The starting design is a 70-residue minibinder that sits against a largely hydrophobic helix of its target, a TPM domain-containing protein from Leptospira.

Target: MSESTSRFSRFLTHLSASVTEFLVTPLGHAFEFNLLGKYFKKEDLKRIGEIVSESENLHRGEIRVAIETKLPLSQIWSGKSARDRALEMFSFLKIWDTEENTGILVYLLLAERKIVILADRGIYGKIGQRQLDEIAREIGEGFKTSEHRKSLAEGIRKLTEELRKHFPAGEKNPNELPDDPYLA

Starting binder: MEEKEIILTEKFKEMFLDNVGLDPDDYELTLFKVKKDKNGGTILIRFYNKKTGEIIEPRVESPKEDLKGL

Predicted complex (target, then binder):
């Protein structure tokens, strides 16, 4: 009963994010809606990519941002968590494919305003999951305001600060993962 | 049972209208109905604006597996 009610509530959250247009009567016009566009303009996504690129000049970590609006509703019924999806994204985006195992995924599930940060083994040796989870939580709290790009940028800045401490850039620092956000 | 359904549909109203930047207090949810067939279905949704008389009808079409829990 309680789990069914919670799962139905989560279903409604993702259903509301699934609407892409609506008709207004008597005006008679269909209006397009895109939850991604509510949170990030095109300029915001470009700026996030630039921030990631700038960050990677300071450290040996490889940061990838992935943004997903919502999950397919059938996956809500099967109980897939945001973390489960982030793990799938980590694999799909080949975050593991770095020479020093220094890939980091910042995954955003917009319908739930939930952020998951997952890192490869090279990162976890120096930066624990608790610290990554704290950064993710802070980004998510900032999403309750209208300053969504700034919240994500601040989270990347905090992540950069930790990466500089433990994985400072050397003479060679090739970019091994794309810097632009992946849009699922 | 009936009271729970009303509460849950009001939650959808609040979430959707907040997502599109509209004030939920201005609207009444007047339709939330699922129409299924063999291949999938349509979720019919309608909001009525109490101040302007406007009707807003979001469009949602889903495959059968997405509607299984409804």
């Amino acid at each position: 009963m309680s789990e069914s009610t919670s799962r139905f509530s989560r279903f409604l959250t993702h259903l509301s994010a699934s609407v892409t247009e609506f008709l207004v009567t008597p005006l008679g016009h269909a209006f397009e809606f895109n939850l991604l566009g509510k949170y990030f303009k095109k300029e915001d996504l470009k700026r996030i990519g630039e921030i990631v690129s700038e960050s990677e000049n300071l450290h040996r970590g490889e940061i990838r941002v992935a943004i997903e609006t919502k999950l397919p509703l059938s996956q809500i019924w099967s109980g897939k968590s945001a973390r489960d999806r982030a793990l799938e994204m980590f694999s799909f985006l080949k975050i593991w494919d770095t020479e020093e195992n220094t890939g980091i995924l910042v995954y955003l599930l917009l319908a739930e305003r939930k952020i998951v940060i997952l890192a490869d083994r090279g990162i976890y040796g120096k930066i624990g999951q608790r610290q990554l989870d704290e950064i993710a939580r802070e980004i998510g709290e900032g999403f309750k305001t209208s300053e969504h790009r700034k919240s994500l940028a601040e989270g990347i800045r905090k992540l950069t600060e930790e990466l500089r401490k433990h994985f400072p850039a050397g003479e060679k620092n090739p970019n091994e993962l794309p810097d632009d956000p992946y849009l699922a | 049972m009936e009271e729970k359904e009303i509460i849950l549909t009001e939650k959808f109203k609040e979430m959707f209208l907040d997502n599109v930047g509209l004030d939920p207090d201005d609207y009444e949810l007047t339709l939330f109905k699922v129409k299924k067939d063999k291949n999938g279905g349509t979720i019919l949704i309608r909001f009525y604006n109490k101040k302007t008389g406007e009707i807003i009808e979001p469009r949602v079409e889903s495959p059968k597996e997405d509607l299984k829990g409804l």

Binder L8, F12, M15, F16, F32 and I43 cover a stripe formed by target F8, L12, L15 and V19. Two binder strands make backbone hydrogen bonds around target L23, while the binder's tail reaches target L73, S74 and W77. Below, residues belong to the binder unless marked as the target's.

None of these binders was made or tested; structures and binding effects alike are predictions. Each round edits the best design so far, called the reference.

## Round 1

What does F12E+E57K do, in the first helix and a loop?

Prediction: The pair is predicted to strengthen binding greatly and becomes the reference. The binder shifts: E12 lies against target F8 and L12, and F16 takes over F12's contacts with target L12, L15 and S16. K57 lacks E57's backbone hydrogen bond to target L23. Removing one ring may let another seat better, though neither edit is isolated.

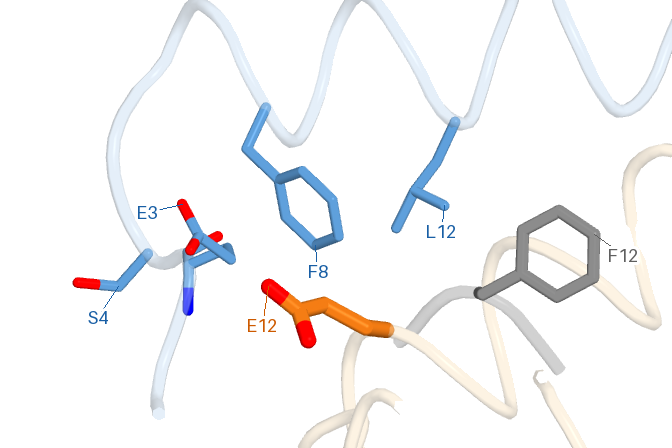
F12E near target F8 and L12, old binder overlaid on the new pose, with the old side chain gray, the new orange and target residues blue. Each close-up shows one of several predicted models, with close polar atoms joined by dashes; the description keeps to bonds found in a majority of the models.

## Round 2

How does F32I+I45P+E65H+K68A fare, spanning the sheet and second helix?

Prediction: It is predicted to weaken binding sharply, so the reference stays. F32 covered target L12 and L15, while E65 and K68 met target S74 and W77. No reliable pose emerges; proline may disrupt the third strand.

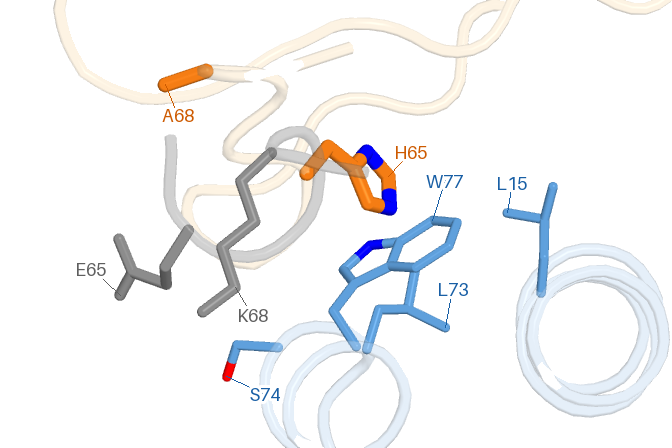
E65H+K68A overlaid on the earlier pose, near target S74 and W77.

## Round 3

What follows from E12Q+L22V+D66E+L70D?

Prediction: These edits are predicted to weaken binding greatly and are dropped. The binder's placement becomes uncertain. Aspartate probably suits target F8, F11 and W77 less than leucine did, and the longer E66 may misalign D66's hydrogen bond to the target S74 backbone.

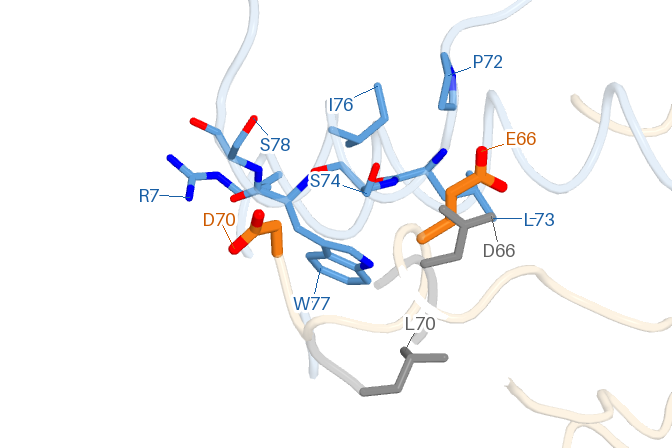
D66E+L70D on the earlier pose, beside target L73, S74 and W77.

## Round 4

Does D37E+P58A+G69H, in a strand and two loops, matter?

Prediction: Binding is predicted to stay about the same, and the reference stands. A58 keeps proline's contact with target F22 but loses target V19, H69 rests against target W77, and position 37 makes no lasting contact. Small gains and losses may cancel.

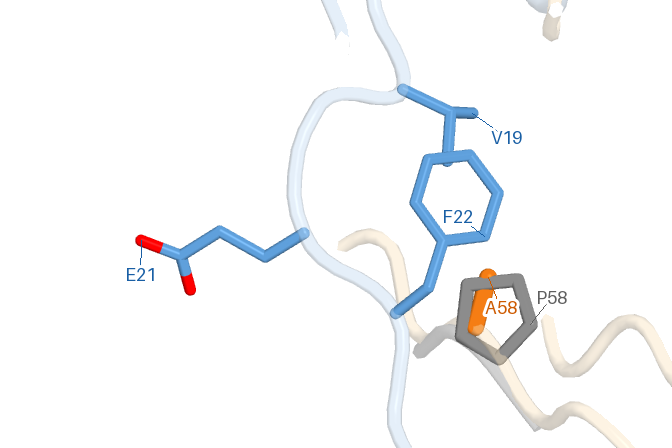
P58A near target V19 and F22, old binder overlaid on the new pose.

## Round 5

What about M15E+N19E+G69E+L70V, in the first helix and tail?

Prediction: The set is predicted to weaken binding severely and is discarded. M15 touched target L12, N19 hydrogen-bonded to target S16, and L70 met aromatic rings. With no dependable pose, one can only suspect that three new charges and a shorter V70 suit these surfaces poorly.

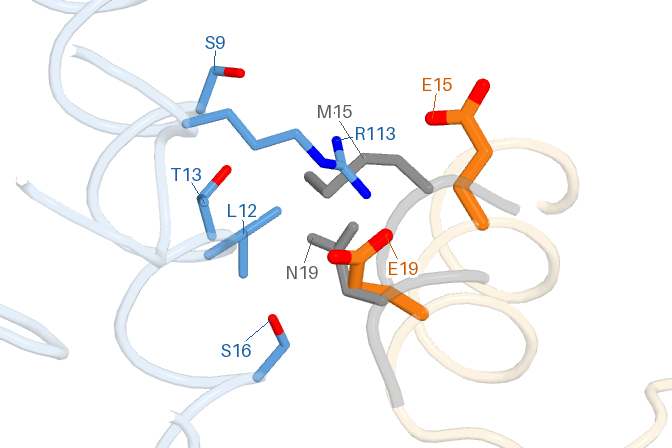
M15E+N19E beside target L12, T13 and S16.

## Round 6

How does binding respond to E12V+F32V+D66Y?

Prediction: The trio is predicted to weaken it greatly; the reference holds. The fit is unresolved, but valine offers target L12 and L15 less surface than F32 did, and tyrosine may crowd D66's place by target S74.

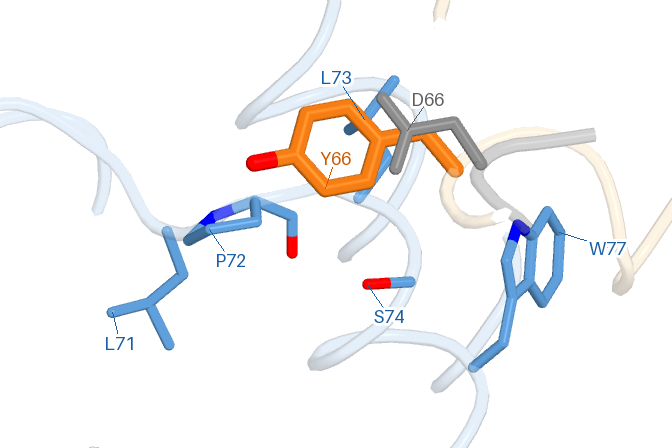
D66Y on the earlier pose, near target L73, S74 and W77.

## Round 7

Where does F32M+I45H+D66L lead?

Prediction: It is predicted to weaken binding sharply and is set aside. No trustworthy arrangement appears. Leucine's side chain cannot hydrogen-bond to target S74, and polar H45 may sit badly where isoleucine grazed target L15 and V19.

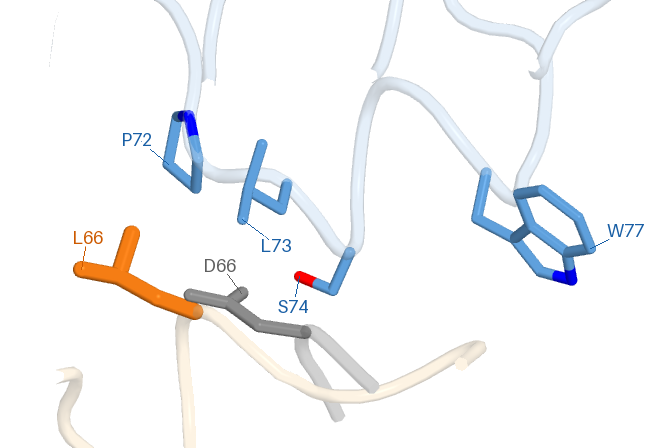
D66L beside target L73, S74 and W77.

## Round 8

What happens when E12W+I45W+E65S+K68Y adds three aromatic side chains?

Prediction: The combination is predicted to weaken binding greatly and is not kept. E12 lay against target F8 and L12, and K68 against target W77. The variant cannot be placed reliably; perhaps the tryptophans are too bulky beside the target helix.

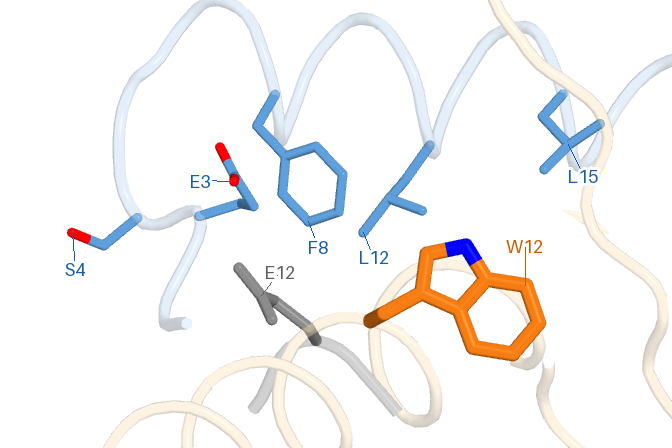
E12W on the earlier pose, near target F8, L12 and L15.

## Round 9

What does the more hydrophobic F32V+I56W+D66L+K68W bring?

Prediction: It is predicted to weaken binding severely, leaving the reference unchanged. Its pose is uncertain. Extra hydrophobic surface apparently cannot replace F32's ring against target L15 and D66's hydrogen bond to target S74.

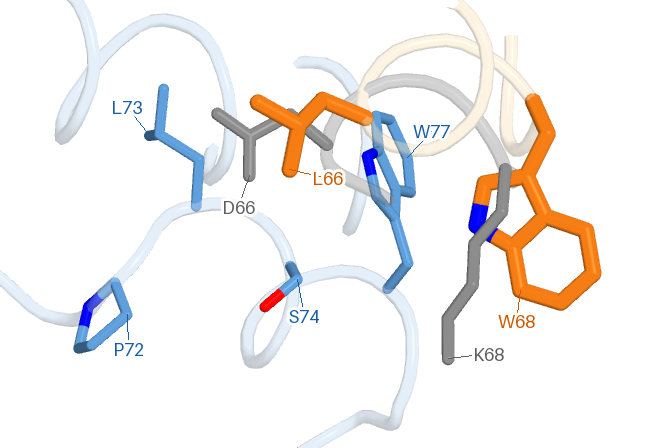
D66L+K68W beside target L73, S74 and W77.

## Round 10

How does G21F+S62L+K68A+G69H, around the interface's edges, play out?

Prediction: It is predicted to strengthen binding, and all four edits carry forward. Two previously unengaged positions make contact: loop residue F21 with target T20, L35 and K38, and strand residue L62 with target L73. H69 meets target W77 as A68 lets go. The added nonpolar contact plausibly helps.

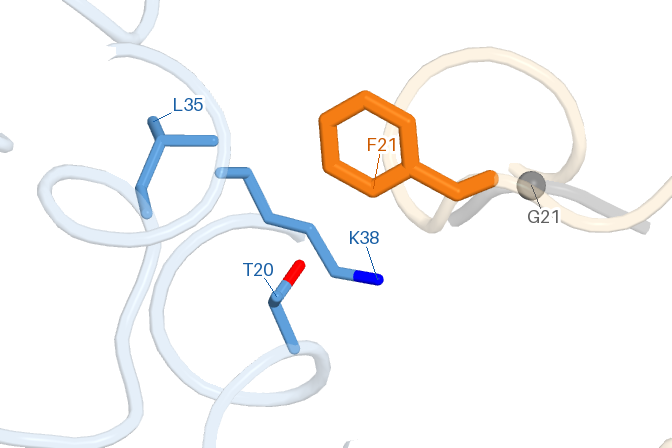
G21F with target T20, L35 and K38.

## Round 11

What if F21G+R59K+V60K+H69E restores that loop's glycine while altering the fifth strand and tail?

Prediction: This is predicted to weaken binding, so the reference remains. G21 gives up the ring's contacts, and K60 only brushes target L15, where valine nestled. Both losses may contribute. K59 makes no lasting contact, while E69 still meets target W77.

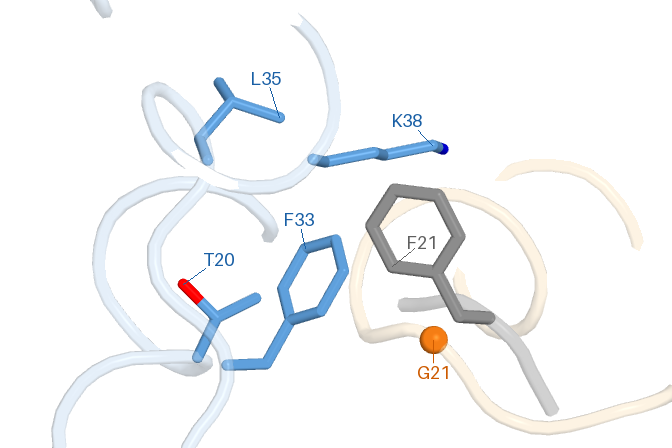
F21G with target T20, F33, L35 and K38.

## Round 12

What comes of L8Q+I43W, in an early loop and the third strand?

Prediction: The pair is predicted to weaken binding greatly and is dropped. L8 covered target F8 and L12, and I43 target F11 and L15. No convincing pose results; glutamine may be too polar here, or tryptophan too large.

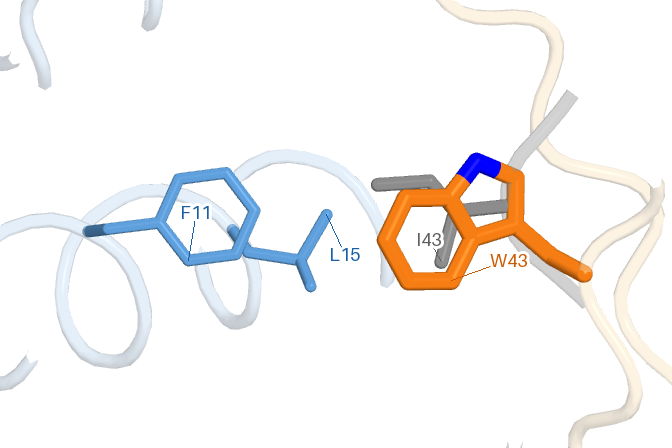
I43W beside target F11 and L15.

## Round 13

How does N19Y+K57T+E65D, across both helices and a loop, compare?

Prediction: It is predicted to strengthen binding and becomes the reference. Y19 trades asparagine's hydrogen bond to target S16 for packing against target T13, A111, E112 and R113, and neighboring D18 gains a backbone hydrogen bond to target R113. T57 and D65 contact little, suggesting, without proving, that the broad tyrosine ring is responsible.

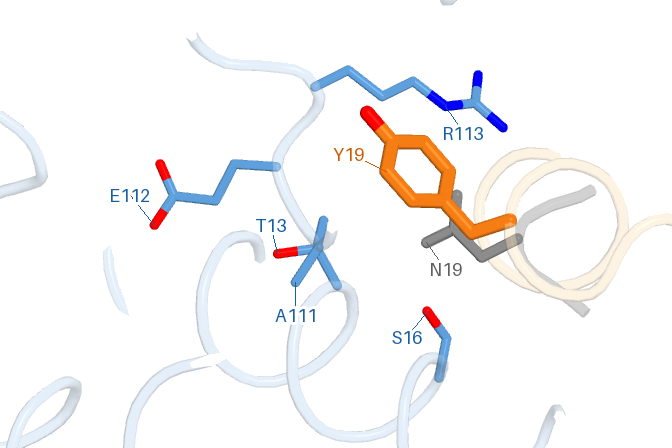
N19Y among target T13, S16, A111, E112 and R113.

## Round 14

What do two methionines, D66M+H69M, do near the tail?

Prediction: They are predicted to weaken binding sharply and are discarded. The pose is unresolved. Flexible methionine reproduces neither D66's hydrogen bond to target S74 nor H69's ring against target W77, which may explain the loss.

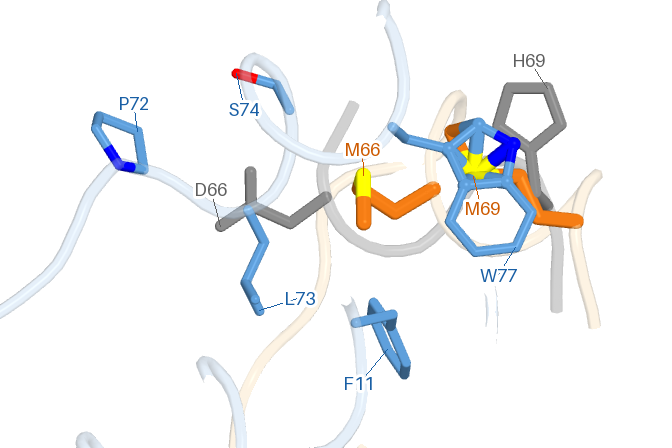
D66M+H69M near target L73, S74 and W77.

## Round 15

What is the effect of F16I+D65P+D66F in the two helices?

Prediction: It is predicted to weaken binding greatly; the reference stays. Placement is again uncertain. Isoleucine may not span target L12, L15, S16 and V19 as F16 did, proline may distort the second helix, and F66 lacks a hydrogen-bonding side chain.

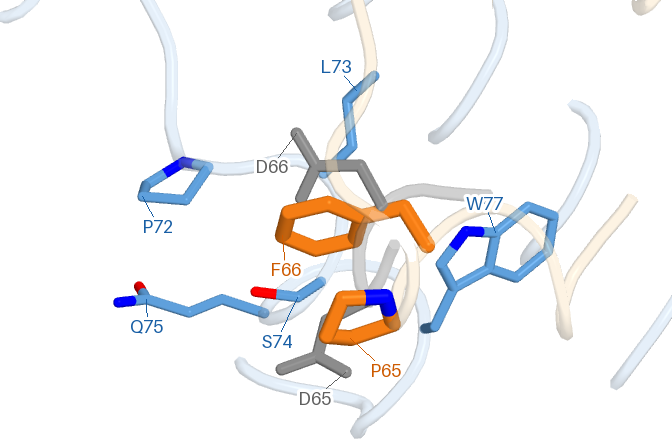
D65P+D66F on the earlier pose, near target L73, S74 and W77.

## Round 16

How does F16W+L70I fare, keeping each side chain's chemical class?

Prediction: It is predicted to weaken binding severely and is not kept. W16 touches the same four target residues as F16, but I70 retains only target F11, losing target F8 and W77. Y19 also loses target E112. Shape appears to matter, though either edit could be responsible.

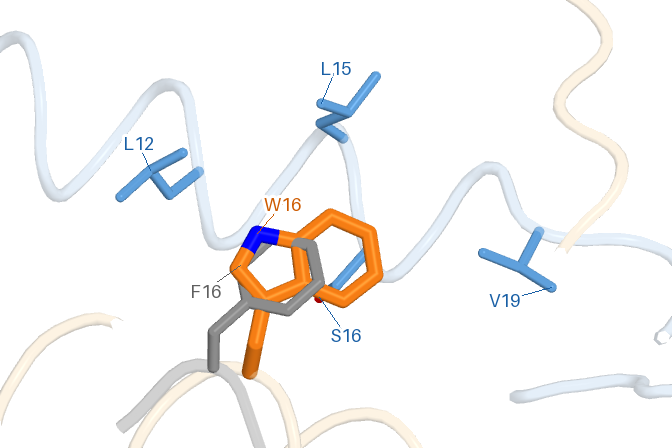
F16W against target L12, L15, S16 and V19.

## What the target wants

The best design overall comes from round 13. It carries F12E+N19Y+G21F+E57T+S62L+E65D+K68A+G69H, which together are predicted to strengthen binding greatly over the start, with a confidently modelled interface.

Final binder: MEEKEIILTEKEKEMFLDYVFLDPDDYELTLFKVKKDKNGGTILIRFYNKKTGEIITPRVELPKDDLAHL

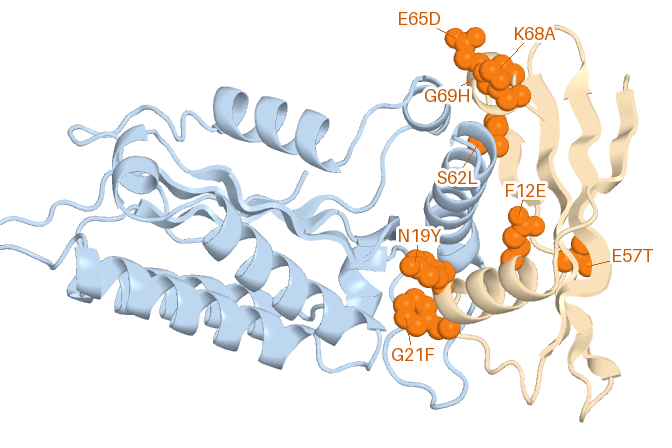
The final complex, target pale blue and binder pale orange, with side chains that differ from the start as orange spheres.

The predictions favor a fitted hydrophobic surface along target F8, F11, L12, L15 and V19: phenylalanines at binder positions 16 and 32, surrounded by aliphatic L8, I43, V60 and L70, with E12 alongside. They also favor extending the edges, with aromatic Y19 toward target A111 to R113, F21 toward target L35 and K38, and nonpolar L62 against target L73.

Beside target S74, they favor a short hydrogen-bond acceptor, D66. Every variant replacing it is predicted to bind far more weakly, although each carries other edits, so this, like every single-position lesson here, is an inference. The predictions argue against shrinking F32, putting polar side chains at 8, 60 or 70, placing proline in the sheet, and crowding the central interface with tryptophan.